The target was a flavodoxin-like domain-containing protein from Clostridiaceae.

Target sequence: MSVENENILIVYYSRSGNSKKIAYELKDLLNCHIDEIKDLKNRKGIGGFIKGGRDALNGNITSINYENNLSHKYSKLILCGPIWAANISPALRTYILTNRKKFPKEIFYISVYGGSGEEKYDKKMEEIFSGSITKLCTIKNKEIKTEEFKNTLKKVIKVLQVS

Starting minibinder: DEVDEMIKIVKDEKGLKKLLKKLKKLIKGDDEEIKKARKMLAKLLRFSGSDIEDEYIDNAYDFLKKKKGSDWDDYFDDDDN

Here is the predicted structure of the unmutated complex.
Amino acid sequence: MSVENENILIVYYSRSGNSKKIAYELKDLLNCHIDEIKDLKNRKGIGGFIKGGRDALNGNITSINYENNLSHKYSKLILCGPIWAANISPALRTYILTNRKKFPKEIFYISVYGGSGEEKYDKKMEEIFSGSITKLCTIKNKEIKTEEFKNTLKKVIKVLQVS
Amino acid sequence: DEVDEMIKIVKDEKGLKKLLKKLKKLIKGDDEEIKKARKMLAKLLRFSGSDIEDEYIDNAYDFLKKKKGSDWDDYFDDDDN
Repeated sequence: MSVENENILIVYYSRSGNSKKIAYELKDLLNCHIDEIKDLKNRKGIGGFIKGGRDALNGNITSINYENNLSHKYSKLILCGPIWAANISPALRTYILTNRKKFPKEIFYISVYGGSGEEKYDKKMEEIFSGSITKLCTIKNKEIKTEEFKNTLKKVIKVLQVS
Repeated sequence: DEVDEMIKIVKDEKGLKKLLKKLKKLIKGDDEEIKKARKMLAKLLRFSGSDIEDEYIDNAYDFLKKKKGSDWDDYFDDDDN
């Protein structure tokens, strides 16, 4: 079976598994390629949660590991990750800053929303890319638990066809 | 404007340490102090990560009540001097 969207790469960071569920559902819908970003810093536990939020808020980078599958064959990149302290998680920020010059022209993002900070997060993403990024959606934690996020993703892939 | 309030608290390292010390004290208090501690902890955790589940936040207080086995003790350290 051939991969129908070999020109699309999904790159995600996930601590709890929520962003991973979203990324893999999208991969199945698009039949495309996917990379995971691993944060090498311990982000678990109450201390890790608070330090992670503070790191995100302060714009700090972190040590990451990933497969580095960016190549000229990809025309679309989809970034997926959680919102930490109304800001971009350190792992995703580090990936963007390290690889931005290799990114294809069409860049999209999906975020996981926990109840606050979406507007400031969206503003930060716009700033980092100087407006050259397209928001696909924000998915709430409840949508993941109820599986409703799958219907949201089916609507979102239409945006990829138009652009 | 709860997001802006939390940004100010978390961005200011002294303010954050004061918040965590207050939480540590309240968690050992009476029922009203414990209720206040649960609210403060929940607010801080929800702000810190959209991927922190409500079940974890609800249980975090019970974990702290045991006095041990938490990596967050680093934030309650009294090494100001």

All structures and binding effects here came from computational predictions of the complex, not from measurement.

## Step 1: Val10

Binder Val10, in helix 1, was changed to Asp. The valine had rested against target Arg54 and Leu57, with a backbone hydrogen bond to Arg54. The variant was expected to be a much weaker binder, and no reliable pose emerged. Despite the nearby arginine, a carboxylate probably suited this partly nonpolar patch poorly.

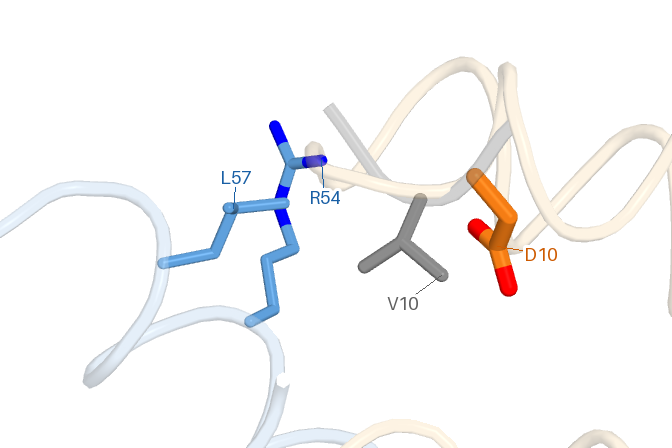
Val10 to Asp overlaid on the reference pose, with the old side chain gray, the new one orange, and target Arg54 and Leu57 blue. These views use one predicted model apiece and draw its polar contacts as dashes; the text counts only contacts that most of the models share.

## Step 2: Leu44

Binder Leu44, which leaned on target Ile50 from helix 3, became Phe. A weaker binder was predicted. The ring still reached Ile50, but binder Glu13 lost target Arg54 and binder Trp72 lost target Ile46, suggesting that the bulk disturbed neighbouring helices.

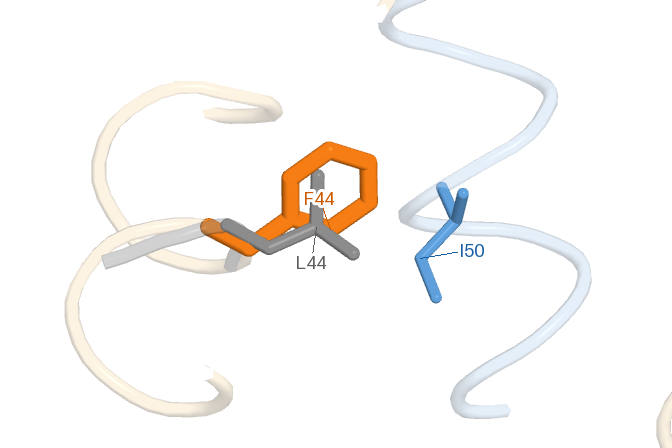
Leu44 to Phe, with target Ile50.

## Step 3: Ile7, Ser48, Tyr56

The binder took Ile7 to Ala, Ser48 to Pro and Tyr56 to Phe. Ile7 had contacted target Leu57 and Lys120, while Ser48 had grazed the region around target Trp84 and Ala85. Tyr56 had lain against target Ile46 and Phe49, hydrogen bonding to the Ile46 backbone.

Expected binding was far weaker, with no trustworthy pose. Lost nonpolar surface at position 7 or a proline distorting helix 3 could explain it, but neither was isolated.

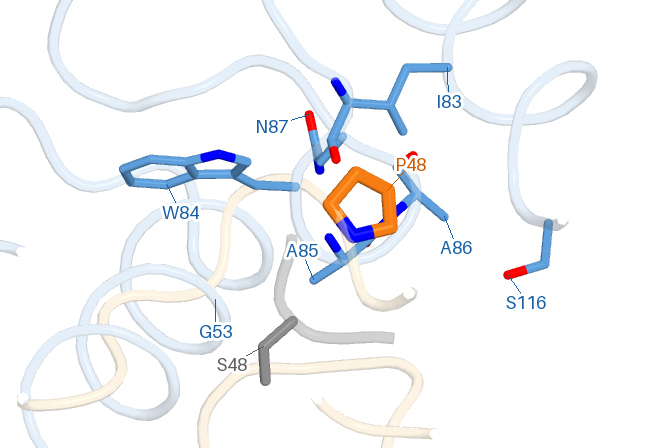
Ser48 to Pro overlaid on the reference pose, near target Trp84, Ala85 and Ala86.

## Step 4: Tyr56

Binder Tyr56, the helix 4 contact with target Ile46 and Phe49, was changed to Lys. This was expected to be an equally strong binder, more or less. Lysine kept Phe49 and gave up Ile46, while binder Leu45 picked up target Ile50. The ring and its hydroxyl seemed dispensable, though the reference stayed unchanged.

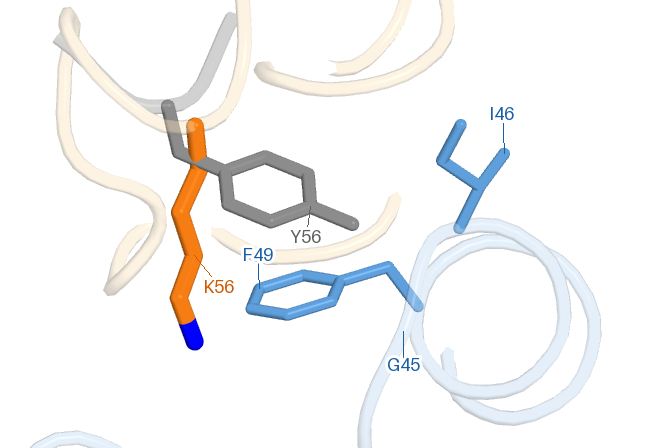
Tyr56 to Lys, with target Gly45, Ile46 and Phe49.

## Step 5: Glu13, Leu45, Trp72

Binder Glu13 to Ile, Leu45 to Phe and Trp72 to Tyr came together. The old residues had touched target Arg54, Phe49 and Ile46, respectively. The combination was expected to be a far weaker binder and could not be placed with confidence. Reshaped packing along this target helix may have been responsible, but no single substitution could be blamed.

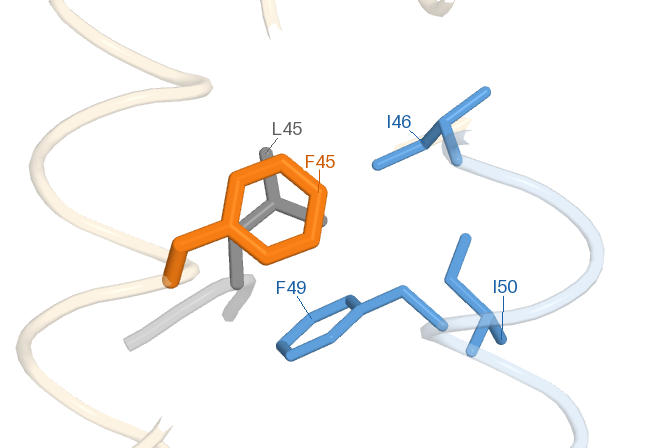
Leu45 to Phe, with target Ile46, Phe49 and Ile50.

## Step 6: Phe47

In helix 3, binder Phe47 became Ile. It had covered target Ala85 and shared a backbone hydrogen bond with it. The prediction was a much weaker binder.

The hydrogen bond survived, but the side-chain contact vanished. Binder Val3 and Ile7 also lost target Lys120, and new polar contacts elsewhere did not compensate. The ring probably helped seat helix 1 in a way the shorter, branched isoleucine could not.

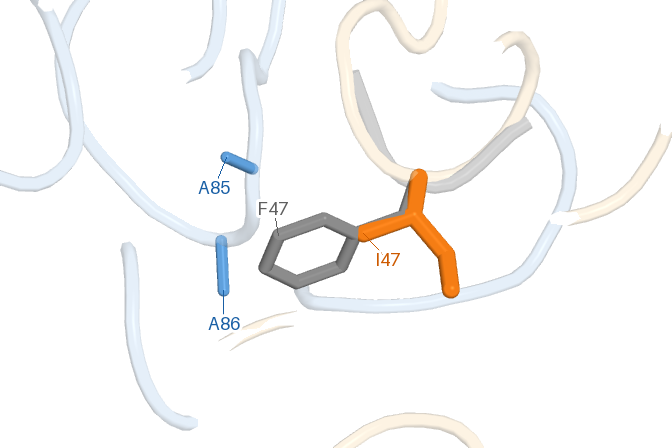
Phe47 to Ile, with target Ala85 and Ala86.

## Step 7: Tyr56

Binder Tyr56, beside target Ile46 and Phe49, was changed to Glu. Expected binding was essentially unchanged. Like lysine, glutamate retained Phe49 and lost Ile46. Since either charge was tolerated, the nonpolar stem of a long side chain may have been enough.

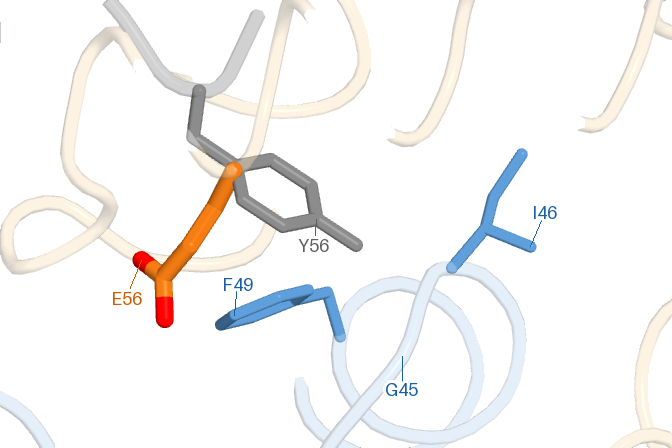
Tyr56 to Glu, with target Gly45, Ile46 and Phe49.

## Step 8: Ser50

Binder Ser50, in the loop after helix 3, became Gly. Serine had touched target Ile83 and Tyr113 and hydrogen bonded to the backbones of Ile83 and Val112, while its own backbone bonded to Ile83 and Asn141. The variant was expected to be a stronger binder and became the reference.

Glycine kept those main-chain bonds and added one to target Gly114. Removing the side chain probably let the loop settle closer against the target backbone.

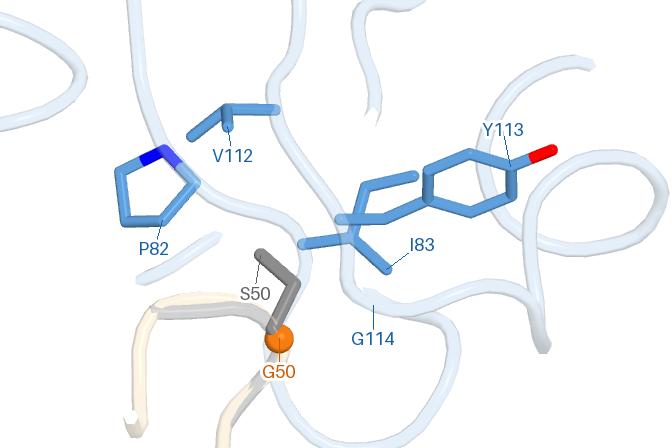
Ser50 to Gly, with target Ile83, Val112, Tyr113 and Gly114.

## Step 9: Val10, Ser48, Ala60

The binder substitutions were Val10 to Ile, Ser48 to Ala and Ala60 to Ser. Val10 had contacted target Arg54 and Leu57, Ser48 had a backbone bond to target Ala85, and Ala60 had just brushed target Ile46. Together they gave what was expected to be a weaker binder.

Ile10 and Ala48 preserved their contacts, and Ser60 met Ile46. However, binder Leu45, Phe47 and Leu64 lost target Phe49, Leu57 and Ile46, respectively, so shifted nonpolar packing may have been the cost.

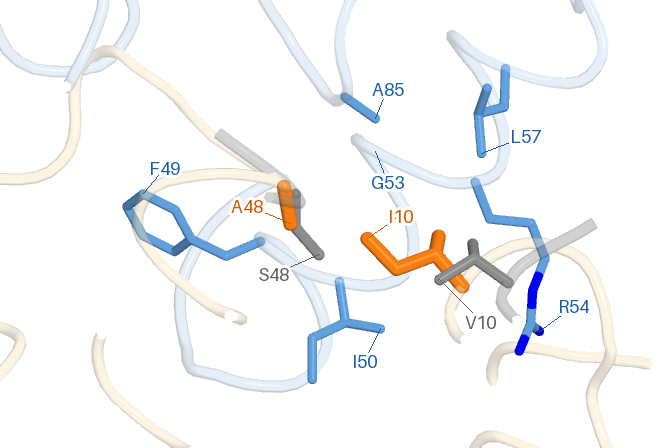
Ser48 to Ala and Val10 to Ile, with target Arg54, Leu57 and Ala85.

## Step 10: Val3, Leu16, Gly49

Binder Val3 to Glu, Leu16 to Arg and Gly49 to Val were combined. Val3 had touched target Lys120 and Leu16 target Ile50, while Gly49 had only skimmed target Arg15, Ile83 and Trp84. A far weaker binder was expected, and no dependable pose was found. Putting arginine's charge against Ile50 was one plausible cause.

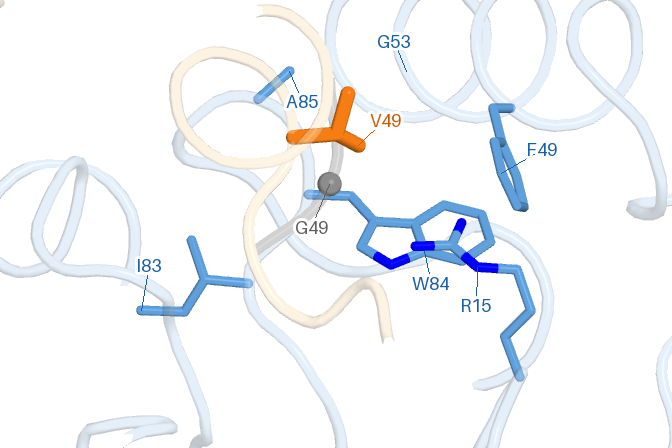
Gly49 to Val, with target Arg15, Phe49 and Trp84.

## Step 11: Gly49, Tyr56, Asp79

This step joined binder Gly49 to Val, Tyr56 to Glu and Asp79 to Ala. Gly49 had lain loosely near target Trp84, Tyr56 had contacted target Ile46 and Phe49, and Asp79 had no consistent partner. The result was expected to be a stronger binder, and all three were carried into the reference.

Val49 nestled against target Phe49 and Trp84. Glu56 kept Phe49 and formed a salt bridge with target Arg15, binder Asp51 gained hydrogen bonds to target Ser16, and Ala79 stayed out of contact. Filling space beside the aromatic rings and pairing with the arginine both made chemical sense, but the credit could not be divided.

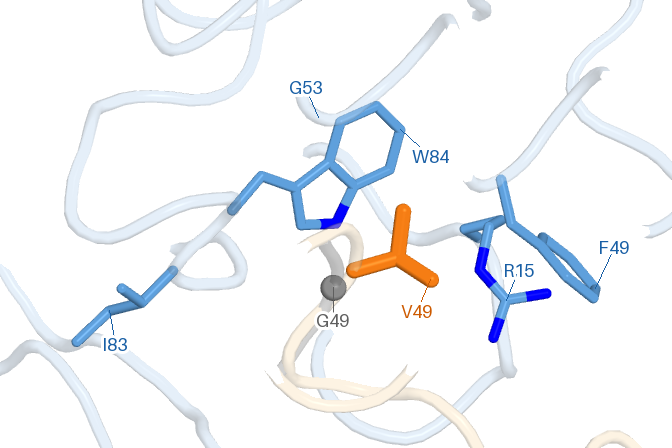
Gly49 to Val, with target Phe49, Ile83 and Trp84.

## Step 12: Val3, Met6, Ser48

Binder Val3 to Glu, Met6 to Leu and Ser48 to Ala came next. Val3 had touched target Lys120, Met6 had no regular contact, and Ser48 had its backbone bond to target Ala85. The variant was expected to be neither a stronger nor a weaker binder.

Glu3 paired with Lys120 and bonded to the target Gly117 backbone, while Leu6 and Ala48 behaved like their predecessors. Binder Lys11 lost its bond to target Arg54, possibly offsetting any gain.

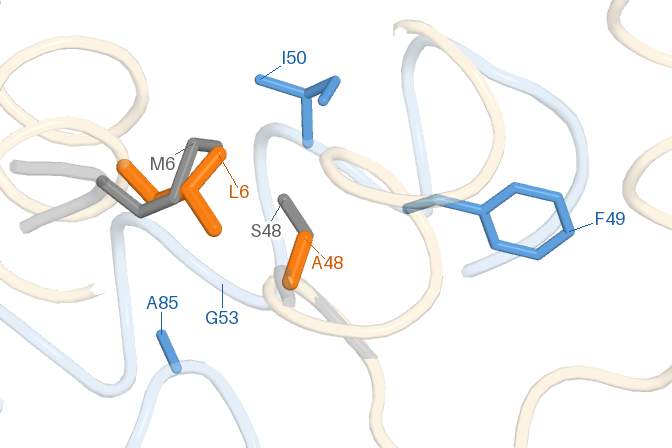
Ser48 to Ala and Met6 to Leu, with target Phe49, Ile50 and Ala85.

## Step 13: Ser48

Binder Ser48, bonded through its backbone to target Ala85, became Ala on its own. Predicted strength stayed about level. The bond persisted, as it needed no hydroxyl. In hindsight, this pointed toward Ile10 or Ser60 in step 9, although the reference had since changed.

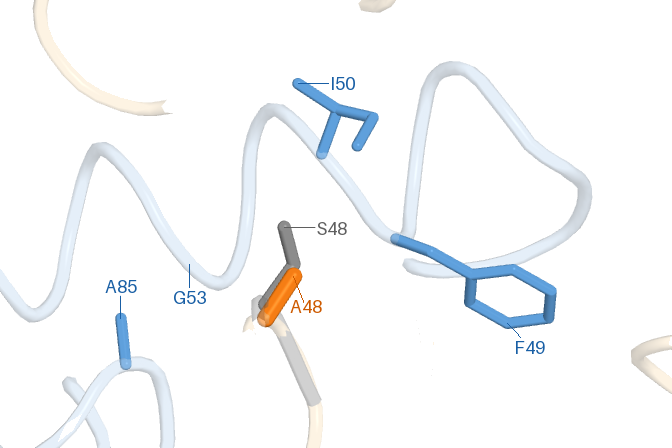
Ser48 to Ala, with target Gly53 and Ala85.

## Step 14: Val3

Binder Val3, next to target Lys120, was changed to Glu alone. A comparable binder was expected. Glutamate made a salt bridge with Lys120 and hydrogen bonds to target Ser116 and Gly117, perhaps only repaying the cost of shedding water. With Glu3 and Val49 each tolerated elsewhere, Arg16 became the main suspect in step 10.

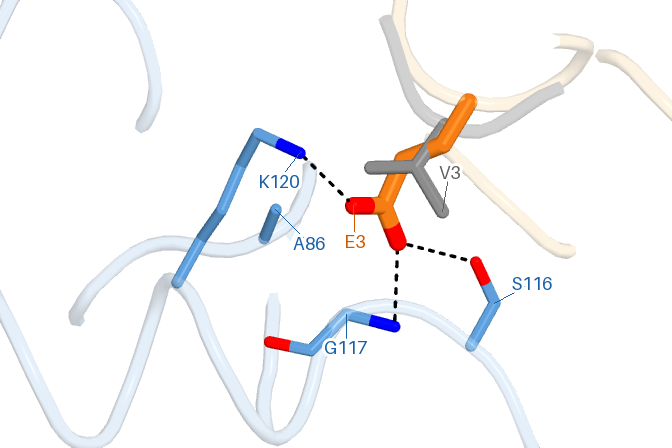
Val3 to Glu, with target Ser116, Gly117 and Lys120.

## Step 15: Asp1

The binder's N-terminal Asp1, which had no lasting target contact, became Ser. No real change in binding was predicted. Serine also stayed clear of the target, which likely explained the indifference.

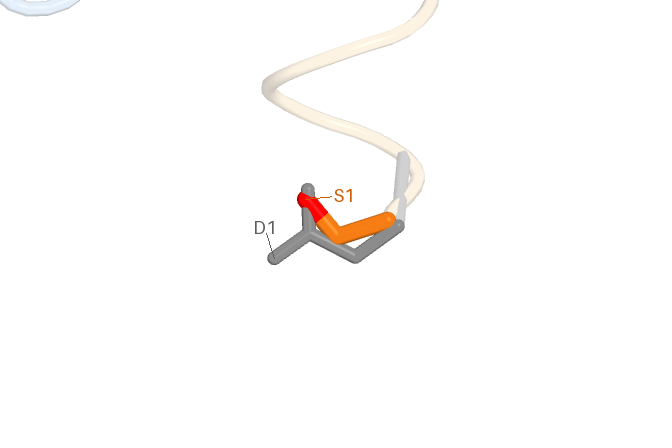
Asp1 to Ser, with no target residue close enough to draw.

## Step 16: Ile34

Binder Ile34, in helix 3 and away from the interface, became Leu. This was expected to be a similarly strong binder. Leucine made no steady contact either, and the conservative swap presumably left the fold intact.

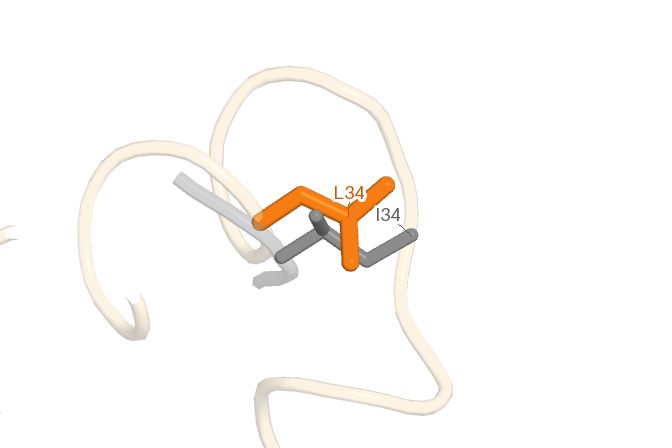
Ile34 to Leu, with no target residue within drawing range.

## Step 17: Leu20, Asp51, Ile52

The binder received Leu20 to Phe, Asp51 to Gln and Ile52 to Glu. Leu20 had grazed target Ile50, and Ile52 had rested on target Phe49. Asp51 had formed a salt bridge with target Arg15, hydrogen bonded to Ser16 and Trp84, and touched Pro82. The variant was expected to be a much weaker binder.

Phe20 reached target Ile46, but Gln51 lost the polar network and Glu52 moved to target Asn141. Binder Gly50 also lost its bonds to target Ile83 and Gly114. The loop had apparently come unseated, though no substitution was isolated.

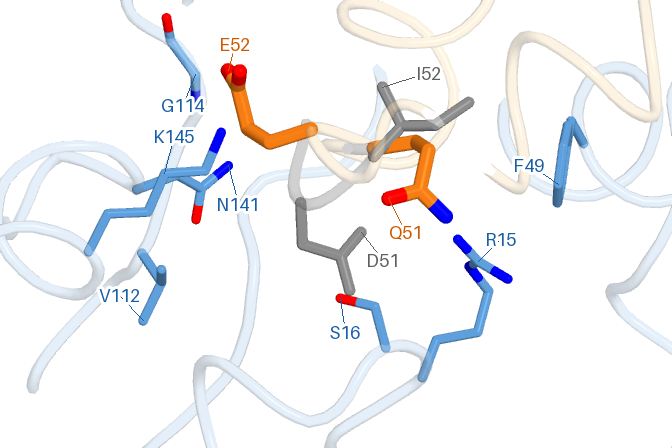
Asp51 to Gln and Ile52 to Glu, with target Arg15, Ser16, Phe49 and Asn141.

## The final design

The best design came from step 11, carrying Gly49 to Val, Ser50 to Gly, Tyr56 to Glu and Asp79 to Ala. It was expected to be a far stronger binder than the start, with a confidently modelled interface.

Final sequence: DEVDEMIKIVKDEKGLKKLLKKLKKLIKGDDEEIKKARKMLAKLLRFSVGDIEDEEIDNAYDFLKKKKGSDWDDYFDDADN

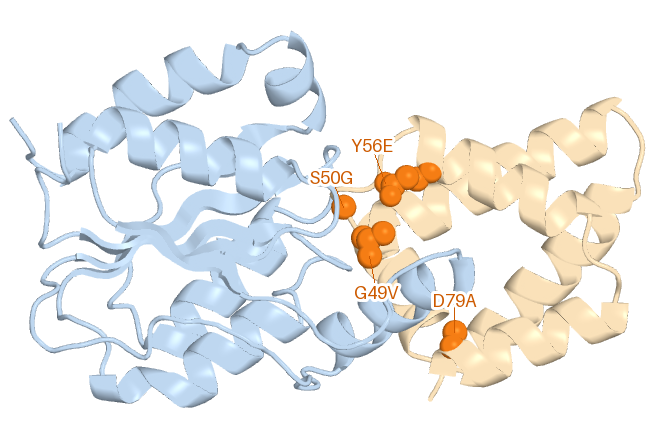
The final complex, with the target pale blue, the binder pale orange and side chains differing from the start as orange spheres.

The predictions favored a closely seated binder loop: Gly50 against the backbone of target Ile83 and Gly114, a short acidic Asp51 at target Arg15 and Ser16, and nonpolar Val49 and Ile52 by target Phe49. Binder position 56 accepted varied long side chains, with Glu able to reach target Arg15.

Around the loop, they favored an aromatic binder Phe47 over target Ala85, aliphatic Ile7 and Val10 at target Leu57, and Leu16, Leu44 and Leu45 along target Phe49 and Ile50. They argued against Asp at binder position 10, Phe at 44 and Ile at 47. Less certainly, they disfavored Arg at 16, Pro at 48 and replacing Asp51 and Ile52, while extra polar contacts from position 3 brought no clear benefit.